# Exploring a minibinder for Salmonella DNA polymerase III subunit delta'

Our target is the delta' subunit of Salmonella DNA polymerase III, part of the machinery that loads the sliding clamp onto DNA.

Target sequence: MKWYPWLRPAYEKLVESYQAGRGHHALLIQALPGMGDEALCYALSRYLLCQQPEGHKSCGHCRGCQLMQAGTHPDYYTLTPDKGKSSLGVDAVREVSEKLYEHSRLGGAKVVWIADAALLTDAAANALLKTLEEPPEQTWFFLASPEPARLLATLRSRCRLHHLAPPSESYAMSWLPREVTASQEALLTALRLNAGRPAPRWRCCSLNVGRSVRRCVRR

Starting binder, 69 residues: GMSEEEILKMVEFMDFNLGMILLQILKQKIKSRKFSKSEKEFYFEVFEKLAPKVGEKYVREAMEELERN

Here is the predicted structure of the unmutated complex.
């Protein structure tokens, strides 16, 4: 999973709250697609499931970190729709909830990741409310939604909202060109292996801009 | 700073995540000040190049904001 530099201030603040014993057990991350909510929550989960954290970071070498890197940590639960389904139903939530009330497999934290809370059915969201209000020991929830206001109010009221805002221009310019150069190098390596594709063509005239029609600009 | 040509080249190599970040930065700029005619023309071209990276629906919103600027 790719890490982006603008996530660091939010990450460090949240980890500091966990270290102080004041971290909320359920975070609701508000972010537009692509803004890095998944990467932030993965990094926080890595920290919480690490057996030997080093300052604000997971150590990267303990059993918990190795299992997270392999995608096989038994105390890391992801809730996404089953293949071919468009929603996240009550049965999946119930299954995870039962495991949350058991002792953790590695003796530490348990973490639940819900990448799109809007996909929870009303029954599934309601099934979470008891656990969100009275979570088992060392149990942490990360939920994401671009529009938390559309979620059930009872679900929102049991979570701490965290808005993942875009970085300022000046901050972004300190790293953005470097990140693009790294992507360009990866693309050139892929083209050397004959795997890349040319950039697509465009025209602006296919875009309908609200109160006015913009003329086409050809390249 | 980067020149306009360097910015346009940079956009060609952006992935979805970097493209969305740039789009949001530019939307903030559009809300914060008036752009000259030449600045508007440049940023319309940037949005045209961003559309394959982030999807037309996000770019359309930004272009509407720029038009109103």
């Amino acid at each position: 999973m790719k890490w982006y530099p603008w996530l660091r201030p939010a990450y460090e603040k949240l980890v500091e709250s966990y270290q102080a014993g004041r971290g909320h057990h359920a975070l609701l991350i508000q972010a537009l697609p692509g803004m890095g909510d998944e990467a932030l929550c993965y990094a926080l989960s890595r920290y919480l499931l690490c057996q030997q954290p080093e300052g604000h970071k997971s150590c990267g070498h303990c059993r918990g970190c190795q299992l997270m890197q392999a995608g096989t940590h038994p105390d890391y639960y992801t809730l996404t729709p089953d293949k071919g389904k468009s929603s996240l139903g009550v049965d999946a939530v119930r299954e995870v909830s039962e495991k949350l009330y058991e002792h953790s497999r590695l003796g530490g934290a348990k973490v639940v990741w819900i990448a799109d809370a809007a996909l929870l059915t009303d029954a599934a969201a309601n099934a979470l409310l008891k656990t969100l209000e009275e979570p088992p020991e060392q149990t942490w929830f990360f939920l994401a939604s671009p529009e938390p206001a559309r979620l059930l109010a009872t679900l929102r009221s049991r979570c701490r909202l965290h808005h993942l805002a875009p970085p300022s221009e000046s901050y972004a310019m300190s790293w953005l060109p470097r990140e693009v150069t790294a992507s360009q190098e990866a693309l050139l390596t892929a083209l050397r292996l004959n795997a890349g594709r040319p950039a697509p063509r465009w025209r602006c005239c296919s875009l309908n801009v609200g109160r006015s029609v913009r003329r086409c600009v050809r390249r | 700073g980067m020149s306009e040509e360097e910015i346009l080249k940079m956009v060609e190599f952006m992935d979805f995540n970097l493209g969305m970040i740039l789009l949001q930065i530019l939307k903030q700029k559009i809300k914060s000040r008036k752009f000259s005619k030449s600045e508007k023309e440049f940023y319309f071209e940037v949005f045209e190049k961003l559309a394959p990276k982030v999807g037309e629906k996000y770019v359309r919103e930004a272009m509407e904001e720029l038009e109103r600027n």

The site on the target combines loops, carrying Tyr4, Leu32 to Met35, Pro166 and Pro167, with a largely helical stretch from Glu169 to Gln184. The binder meets it mainly through its second helix.

All structures and outcomes here are computational predictions, and none is measured. Each mutant changes the template, the best binder so far, and is compared with it.

## Met10Ile + Asp15Trp + Arg60His

Is Met10Ile + Asp15Trp + Arg60His tolerated without loss of affinity? No, predicted affinity falls. In a binder loop, Asp15 forms a salt bridge with target Lys2, which tryptophan trades for contacts with target Ser183, Leu207 and Asn208. The binder shifts, and its Asn17 loses a hydrogen bond to the backbone of target Gly34. Since Ile10 keeps methionine's partners and position 60 has none, the loop change is the likeliest cause.

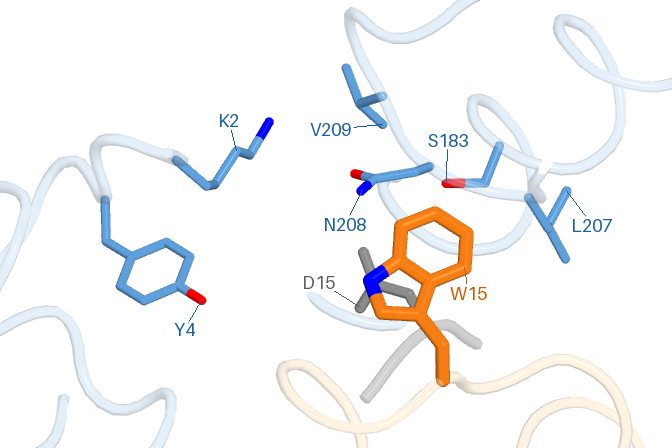
Asp15Trp, with the old side chain gray, the new one orange, and target residues including Lys2, Ser183, Leu207 and Asn208 blue. Each close-up shows one of several predicted models, with close polar atoms joined by dashes; the text counts only contacts that most of the models share.

## Ile21Glu + Phe44Tyr + Pro52Lys

Does Ile21Glu + Phe44Tyr + Pro52Lys make this a weaker binder? Yes, far weaker in the prediction, which cannot place it reliably. The template's Ile21, on the second helix, nestles against target Trp6, Met35 and Pro167, where burying a carboxylate is probably costly. The third-helix changes may contribute: binder Phe44 touches target Arg214, although Pro52 has no lasting partner.

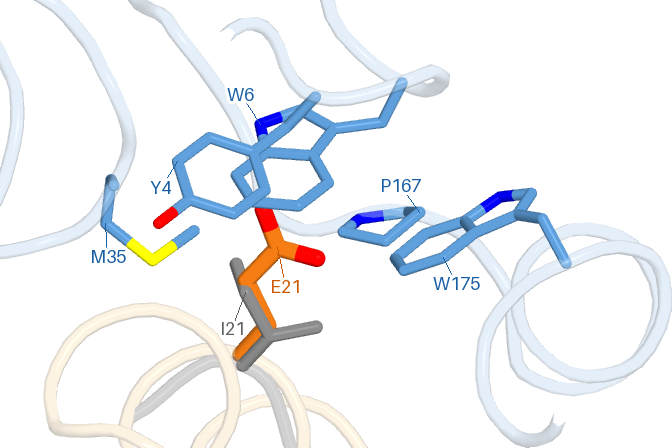
Ile21Glu overlaid on the template's pose, with target Tyr4, Trp6, Met35, Pro167 and Trp175.

## Ile25Lys + Lys29Gln + Glu67Arg

In the model, does Ile25Lys + Lys29Gln + Glu67Arg tighten or loosen the complex? It loosens it greatly, leaving no dependable arrangement. Binder Ile25 and Lys29 both lie against target Glu169, with Lys29 forming a salt bridge, while Glu67 is outside the interface. Glutamine cannot keep that charge pair, and a lysine one turn earlier apparently offers no substitute.

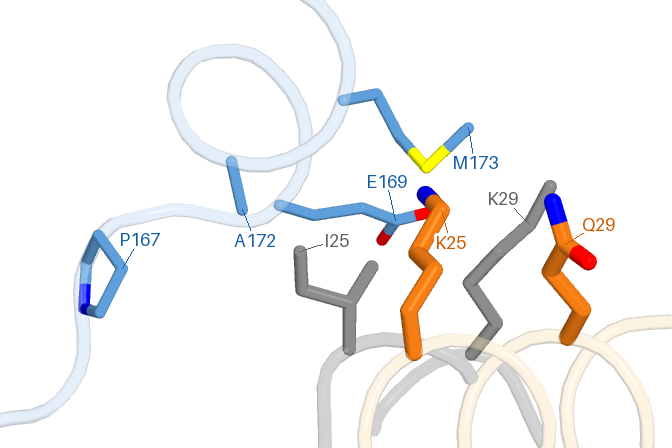
Ile25Lys + Lys29Gln with target Pro167, Glu169, Ala172 and Met173.

## Leu18His + Gln24Asn + Ile25Ala

If we introduce Leu18His + Gln24Asn + Ile25Ala, should we expect the binder to improve? Yes, improvement is expected. Binder His18 gives up leucine's contact with target Tyr4 but keeps Leu176, Glu179 and Val180. The shorter Asn24 still meets target Leu32, Met35 and Pro166, and Ala25 still touches target Glu169.

The binder shifts, its Ile21 gaining target Tyr4, Trp175 and Leu176 as its Phe16 and Asn17 let go of target Gly34. Smaller side chains may let the helix seat better, though no single change can claim the credit. This mutant becomes the template.

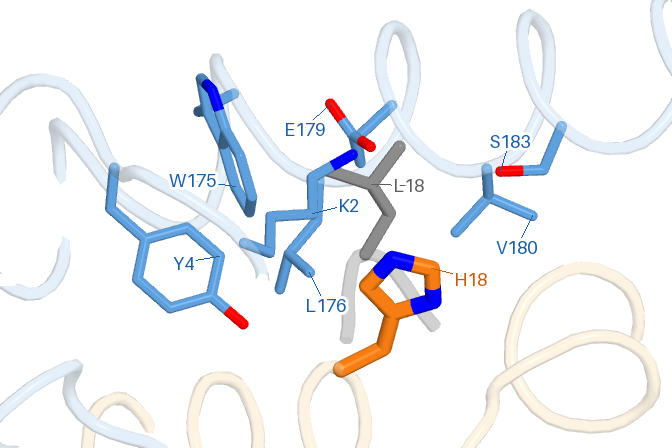
Leu18His with target Tyr4, Leu176, Glu179 and Val180.

## Met20Leu + Ile21Met + Ala25Arg

Is it correct to say that Met20Leu + Ile21Met + Ala25Arg outperforms the template? No, it is predicted to do far worse, with no settled position on the target. Binder Met20 normally touches target Pro33, and Ile21 now fills a broad hydrophobic pocket. Flexible methionine may fit there less well than branched isoleucine, and arginine may crowd position 25 despite the opposite charge of target Glu169.

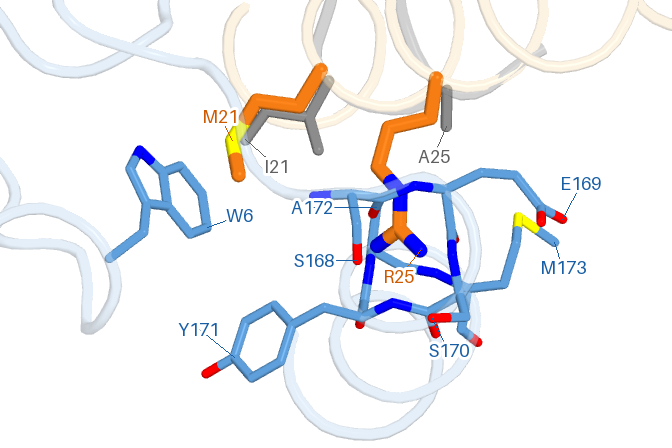
Ile21Met + Ala25Arg overlaid on the template's pose, with target Trp6, Glu169, Ala172 and Met173.

## Ile21Phe + Asn24Arg + Glu45Lys

Can the binder take Ile21Phe + Asn24Arg + Glu45Lys without losing affinity? No, predicted affinity drops sharply, and the binding geometry becomes uncertain. Phenylalanine is hydrophobic, but its ring may be too large for the space by target Trp6 and Trp175. Arginine adds bulk and charge beside target Leu32, Met35 and Pro166. Binder Glu45 has no regular target contact to lose.

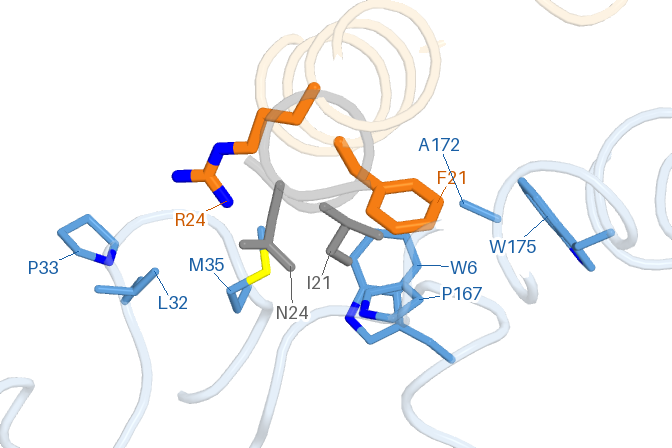
Ile21Phe + Asn24Arg with target Trp6, Leu32, Met35 and Trp175.

## Asn17Leu + Asn24Leu + Phe44Leu

Does Asn17Leu + Asn24Leu + Phe44Leu weaken binding? Yes, severely in the model, which finds no convincing complex. Leucine cannot reproduce the hydrogen bond from binder Asn17 to target Tyr4. At position 24 it should suit the nonpolar neighbors, so any penalty there may involve shape or the loss of the amide. Binder Phe44 is already off the interface in this template.

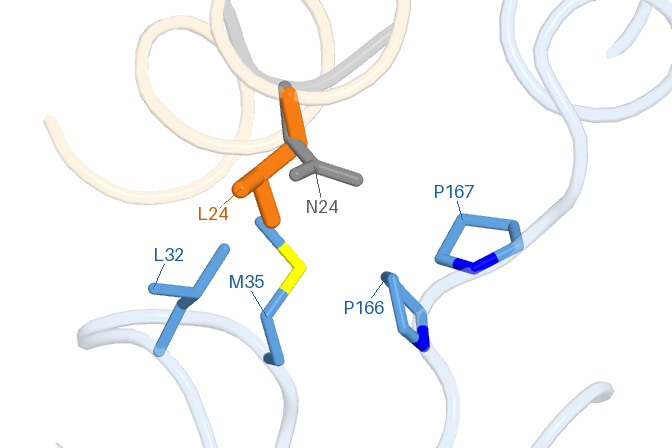
Asn24Leu overlaid on the template's pose, with target Leu32, Met35, Pro166 and Pro167.

## Gln28Glu + Lys29Met + Glu48Arg

Does Gln28Glu + Lys29Met + Glu48Arg tighten or loosen the modelled complex? Neither; it is about the same. Binder Gln28 hydrogen-bonds to the backbone of target Pro167 and Glu169, whereas Glu28 simply rests against target Pro166. Met29 touches target Glu169 without the salt bridge, and Arg48 finds no partner. Binder Asn17 also loses its hydrogen bond. New contacts may compensate: binder Ile7 reaches target Met173, and Asn24 bonds to the backbone of target Pro33.

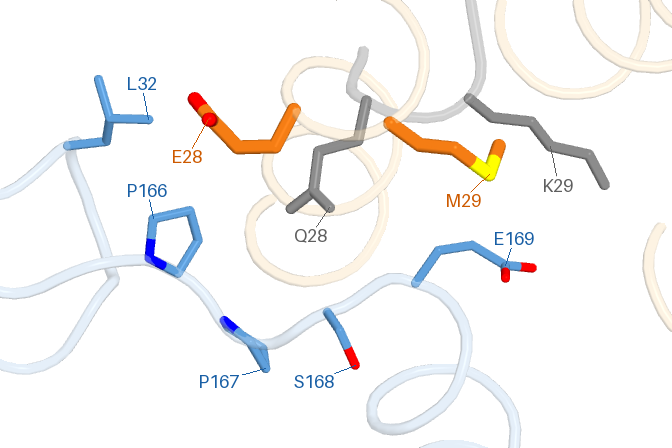
Gln28Glu + Lys29Met with target Pro166, Pro167, Ser168 and Glu169.

## Asn17Asp + His18Phe + Gln28Tyr

Should we expect Asn17Asp + His18Phe + Gln28Tyr to improve the binder? No, expect a steep decline. Asp17 exchanges the hydrogen bond to target Tyr4 for a salt bridge with target Lys2, and Phe18 adds target Trp175. Tyr28 leans on target Pro166 but forfeits glutamine's backbone bonds, while binder Phe16 and Leu22 lose target Pro33 and Met173, respectively. These mixed gains and losses do not explain so large a fall.

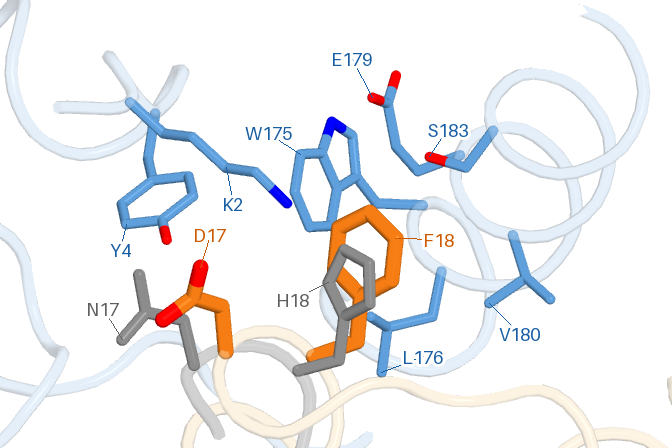
Asn17Asp + His18Phe with target Lys2, Tyr4, Trp175 and Leu176.

## Gln28Ala + Phe44Arg + Glu45Arg

Can we say that Gln28Ala + Phe44Arg + Glu45Arg binds better than the template? No, it is predicted to underperform. Alanine loses glutamine's hold on target Pro167, Ser168 and Glu169, and neither arginine engages the target steadily. The binder shifts, gaining some contacts and losing others, including its Asn17 bond to target Tyr4. Shortening position 28 is a plausible cause, though it is not tested alone.

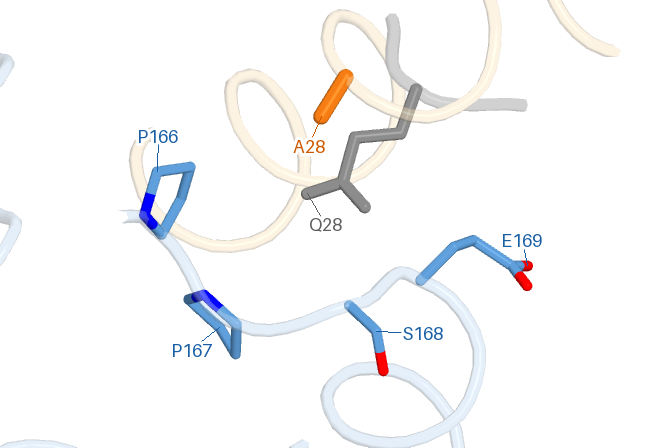
Gln28Ala with target Pro166, Pro167, Ser168 and Glu169.

## Phe13Leu + Ile21Leu + Asn24Phe

Is Phe13Leu + Ile21Leu + Asn24Phe tolerated with affinity intact? No, computed affinity falls heavily, and the binder's placement is unresolved. On the first helix, Phe13 normally touches target Gln184. Leucine at 21 keeps isoleucine's size but moves its branch, which may spoil the fit. We cannot separate that from the large ring at 24, which could crowd target Leu32 and Met35.

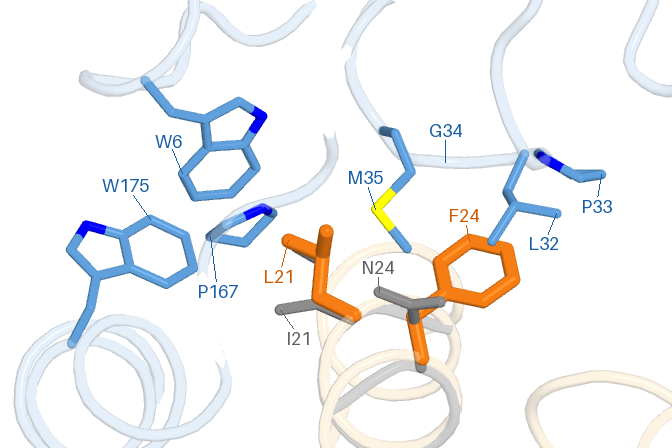
Ile21Leu + Asn24Phe overlaid on the template's pose, with target Trp6, Leu32, Met35 and Trp175.

## Asn24Leu + Ala25Arg + Gln28Leu

Does Asn24Leu + Ala25Arg + Gln28Leu give a weaker binder? Yes, a much weaker one by prediction, without a trustworthy pose. The template presents two amides and a small alanine to the target's Pro166 to Glu169 segment. Leu28 cannot make glutamine's side-chain hydrogen bonds, and added bulk at 24 and 25 may hold the helix away.

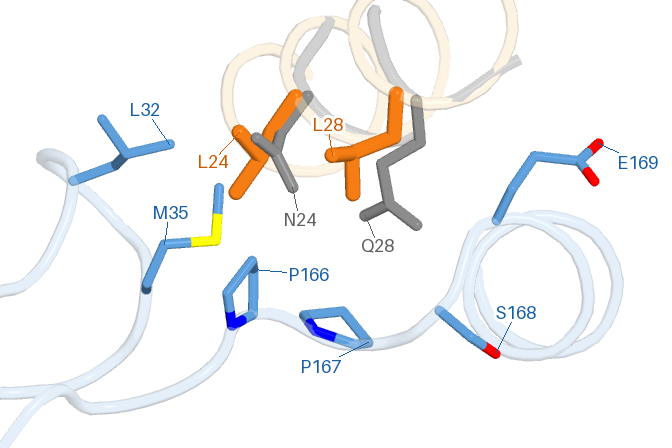
Asn24Leu + Gln28Leu overlaid on the template's pose, with target Leu32, Met35, Pro166 and Glu169.

## Asn17Ile + Ala25Arg + Phe44Trp

In the model, is the complex tighter or looser with Asn17Ile + Ala25Arg + Phe44Trp? Far looser, and no clear binding mode emerges. Isoleucine removes the amide that bonds to target Tyr4, while tryptophan replaces a side chain outside the interface. Arginine at 25, facing target Glu169, again accompanies a large decline, which suggests crowding, though it always comes with other changes.

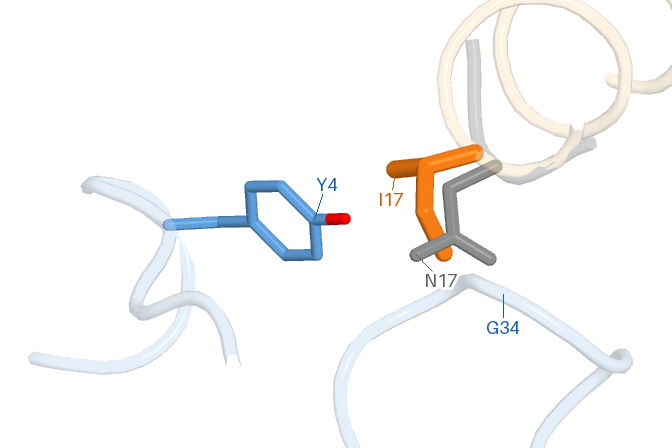
Asn17Ile overlaid on the template's pose, with target Tyr4 and Gly34.

## Phe13Ala + His18Phe + Glu45Arg

If we introduce Phe13Ala + His18Phe + Glu45Arg, should binding improve? No, expect no meaningful difference. Ala13 still touches target Gln184, and Arg45 stays unengaged. Phe18 keeps histidine's partners and adds target Lys2 and Trp175, while binder Asn17 loses its bond to target Tyr4. Phenylalanine can evidently fit at 18, so its earlier poor showing probably involves Asn17Asp or Gln28Tyr.

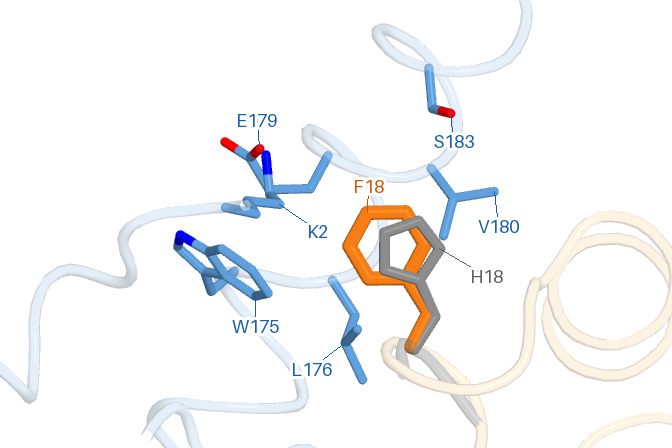
His18Phe, with the template overlaid on the mutant's pose, beside target Lys2, Trp175, Leu176, Glu179 and Val180.

## Glu4Arg + Lys27Arg + Phe44Arg

Is it correct to say that Glu4Arg + Lys27Arg + Phe44Arg outperforms the template? Yes, by a wide predicted margin. Arg27, on the second helix, only grazes target Leu32, and the other two arginines have no lasting partners. Elsewhere, binder Ile7, Ile21 and Leu26 gain target Met173, Pro167 and Glu169, respectively, while binder Asn17, Asn24 and Ala25 lose target Tyr4, Leu32 and Glu169.

These contacts do not readily explain so large a gain. The effect may be indirect, and Phe44Arg also appears in a mutant that declines. All three changes are carried forward.

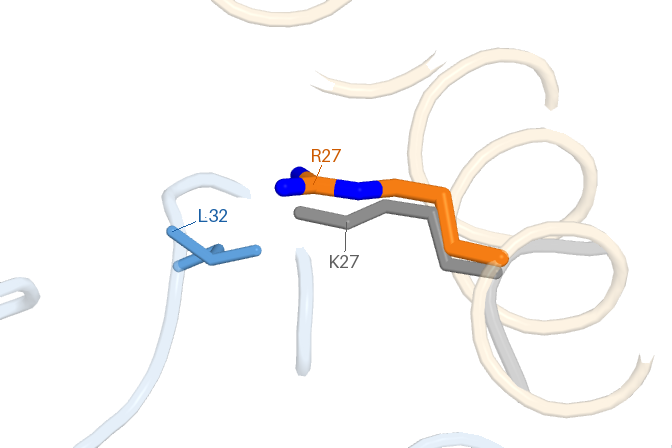
Lys27Arg, with the template overlaid on the mutant's pose, beside target Leu32.

## What this target wants from a binder

The best design combines Leu18His + Gln24Asn + Ile25Ala with Glu4Arg + Lys27Arg + Phe44Arg. It is predicted to bind far better than the starting design, with a confidently modelled interface.

Final sequence: GMSREEILKMVEFMDFNHGMILLNALRQKIKSRKFSKSEKEFYREVFEKLAPKVGEKYVREAMEELERN

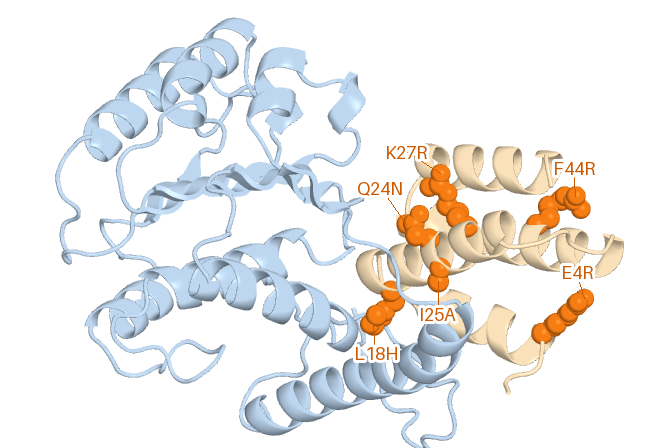
The final complex, with the target pale blue, the binder pale orange, and side chains that differ from the start as orange spheres.

The predictions favor a helix centered on Ile21, surrounded by target Tyr4, Trp6, Met35, Pro167, Trp175 and Leu176. Nonpolar binder residues Ile7, Met10, Met14 and Leu22 cover the target helix from Met173 to Val180, helped by His18, where phenylalanine also seems acceptable. Binder Phe16, Met20 and Tyr58 gather around target Pro33.

Further along, the predictions favor compact side chains, asparagine at 24 and alanine at 25. Binder Gln28 bonds to the backbone of target Pro167, and Lys29 and Lys57 pair with target Glu169 and Glu147. This edge has some latitude, since glutamate at 28 with methionine at 29 leaves predicted binding about level. Arginines at binder positions 4, 27 and 44 are favored as a set.

What should we avoid? The predictions disfavor every mutant that replaces Ile21, puts leucine, phenylalanine or arginine at 24, or places a long cation at 25. They also disfavor every mutant that replaces Asn17, even though its hydrogen bond appears dispensable. Because the changes come in groups, each warning remains an inference.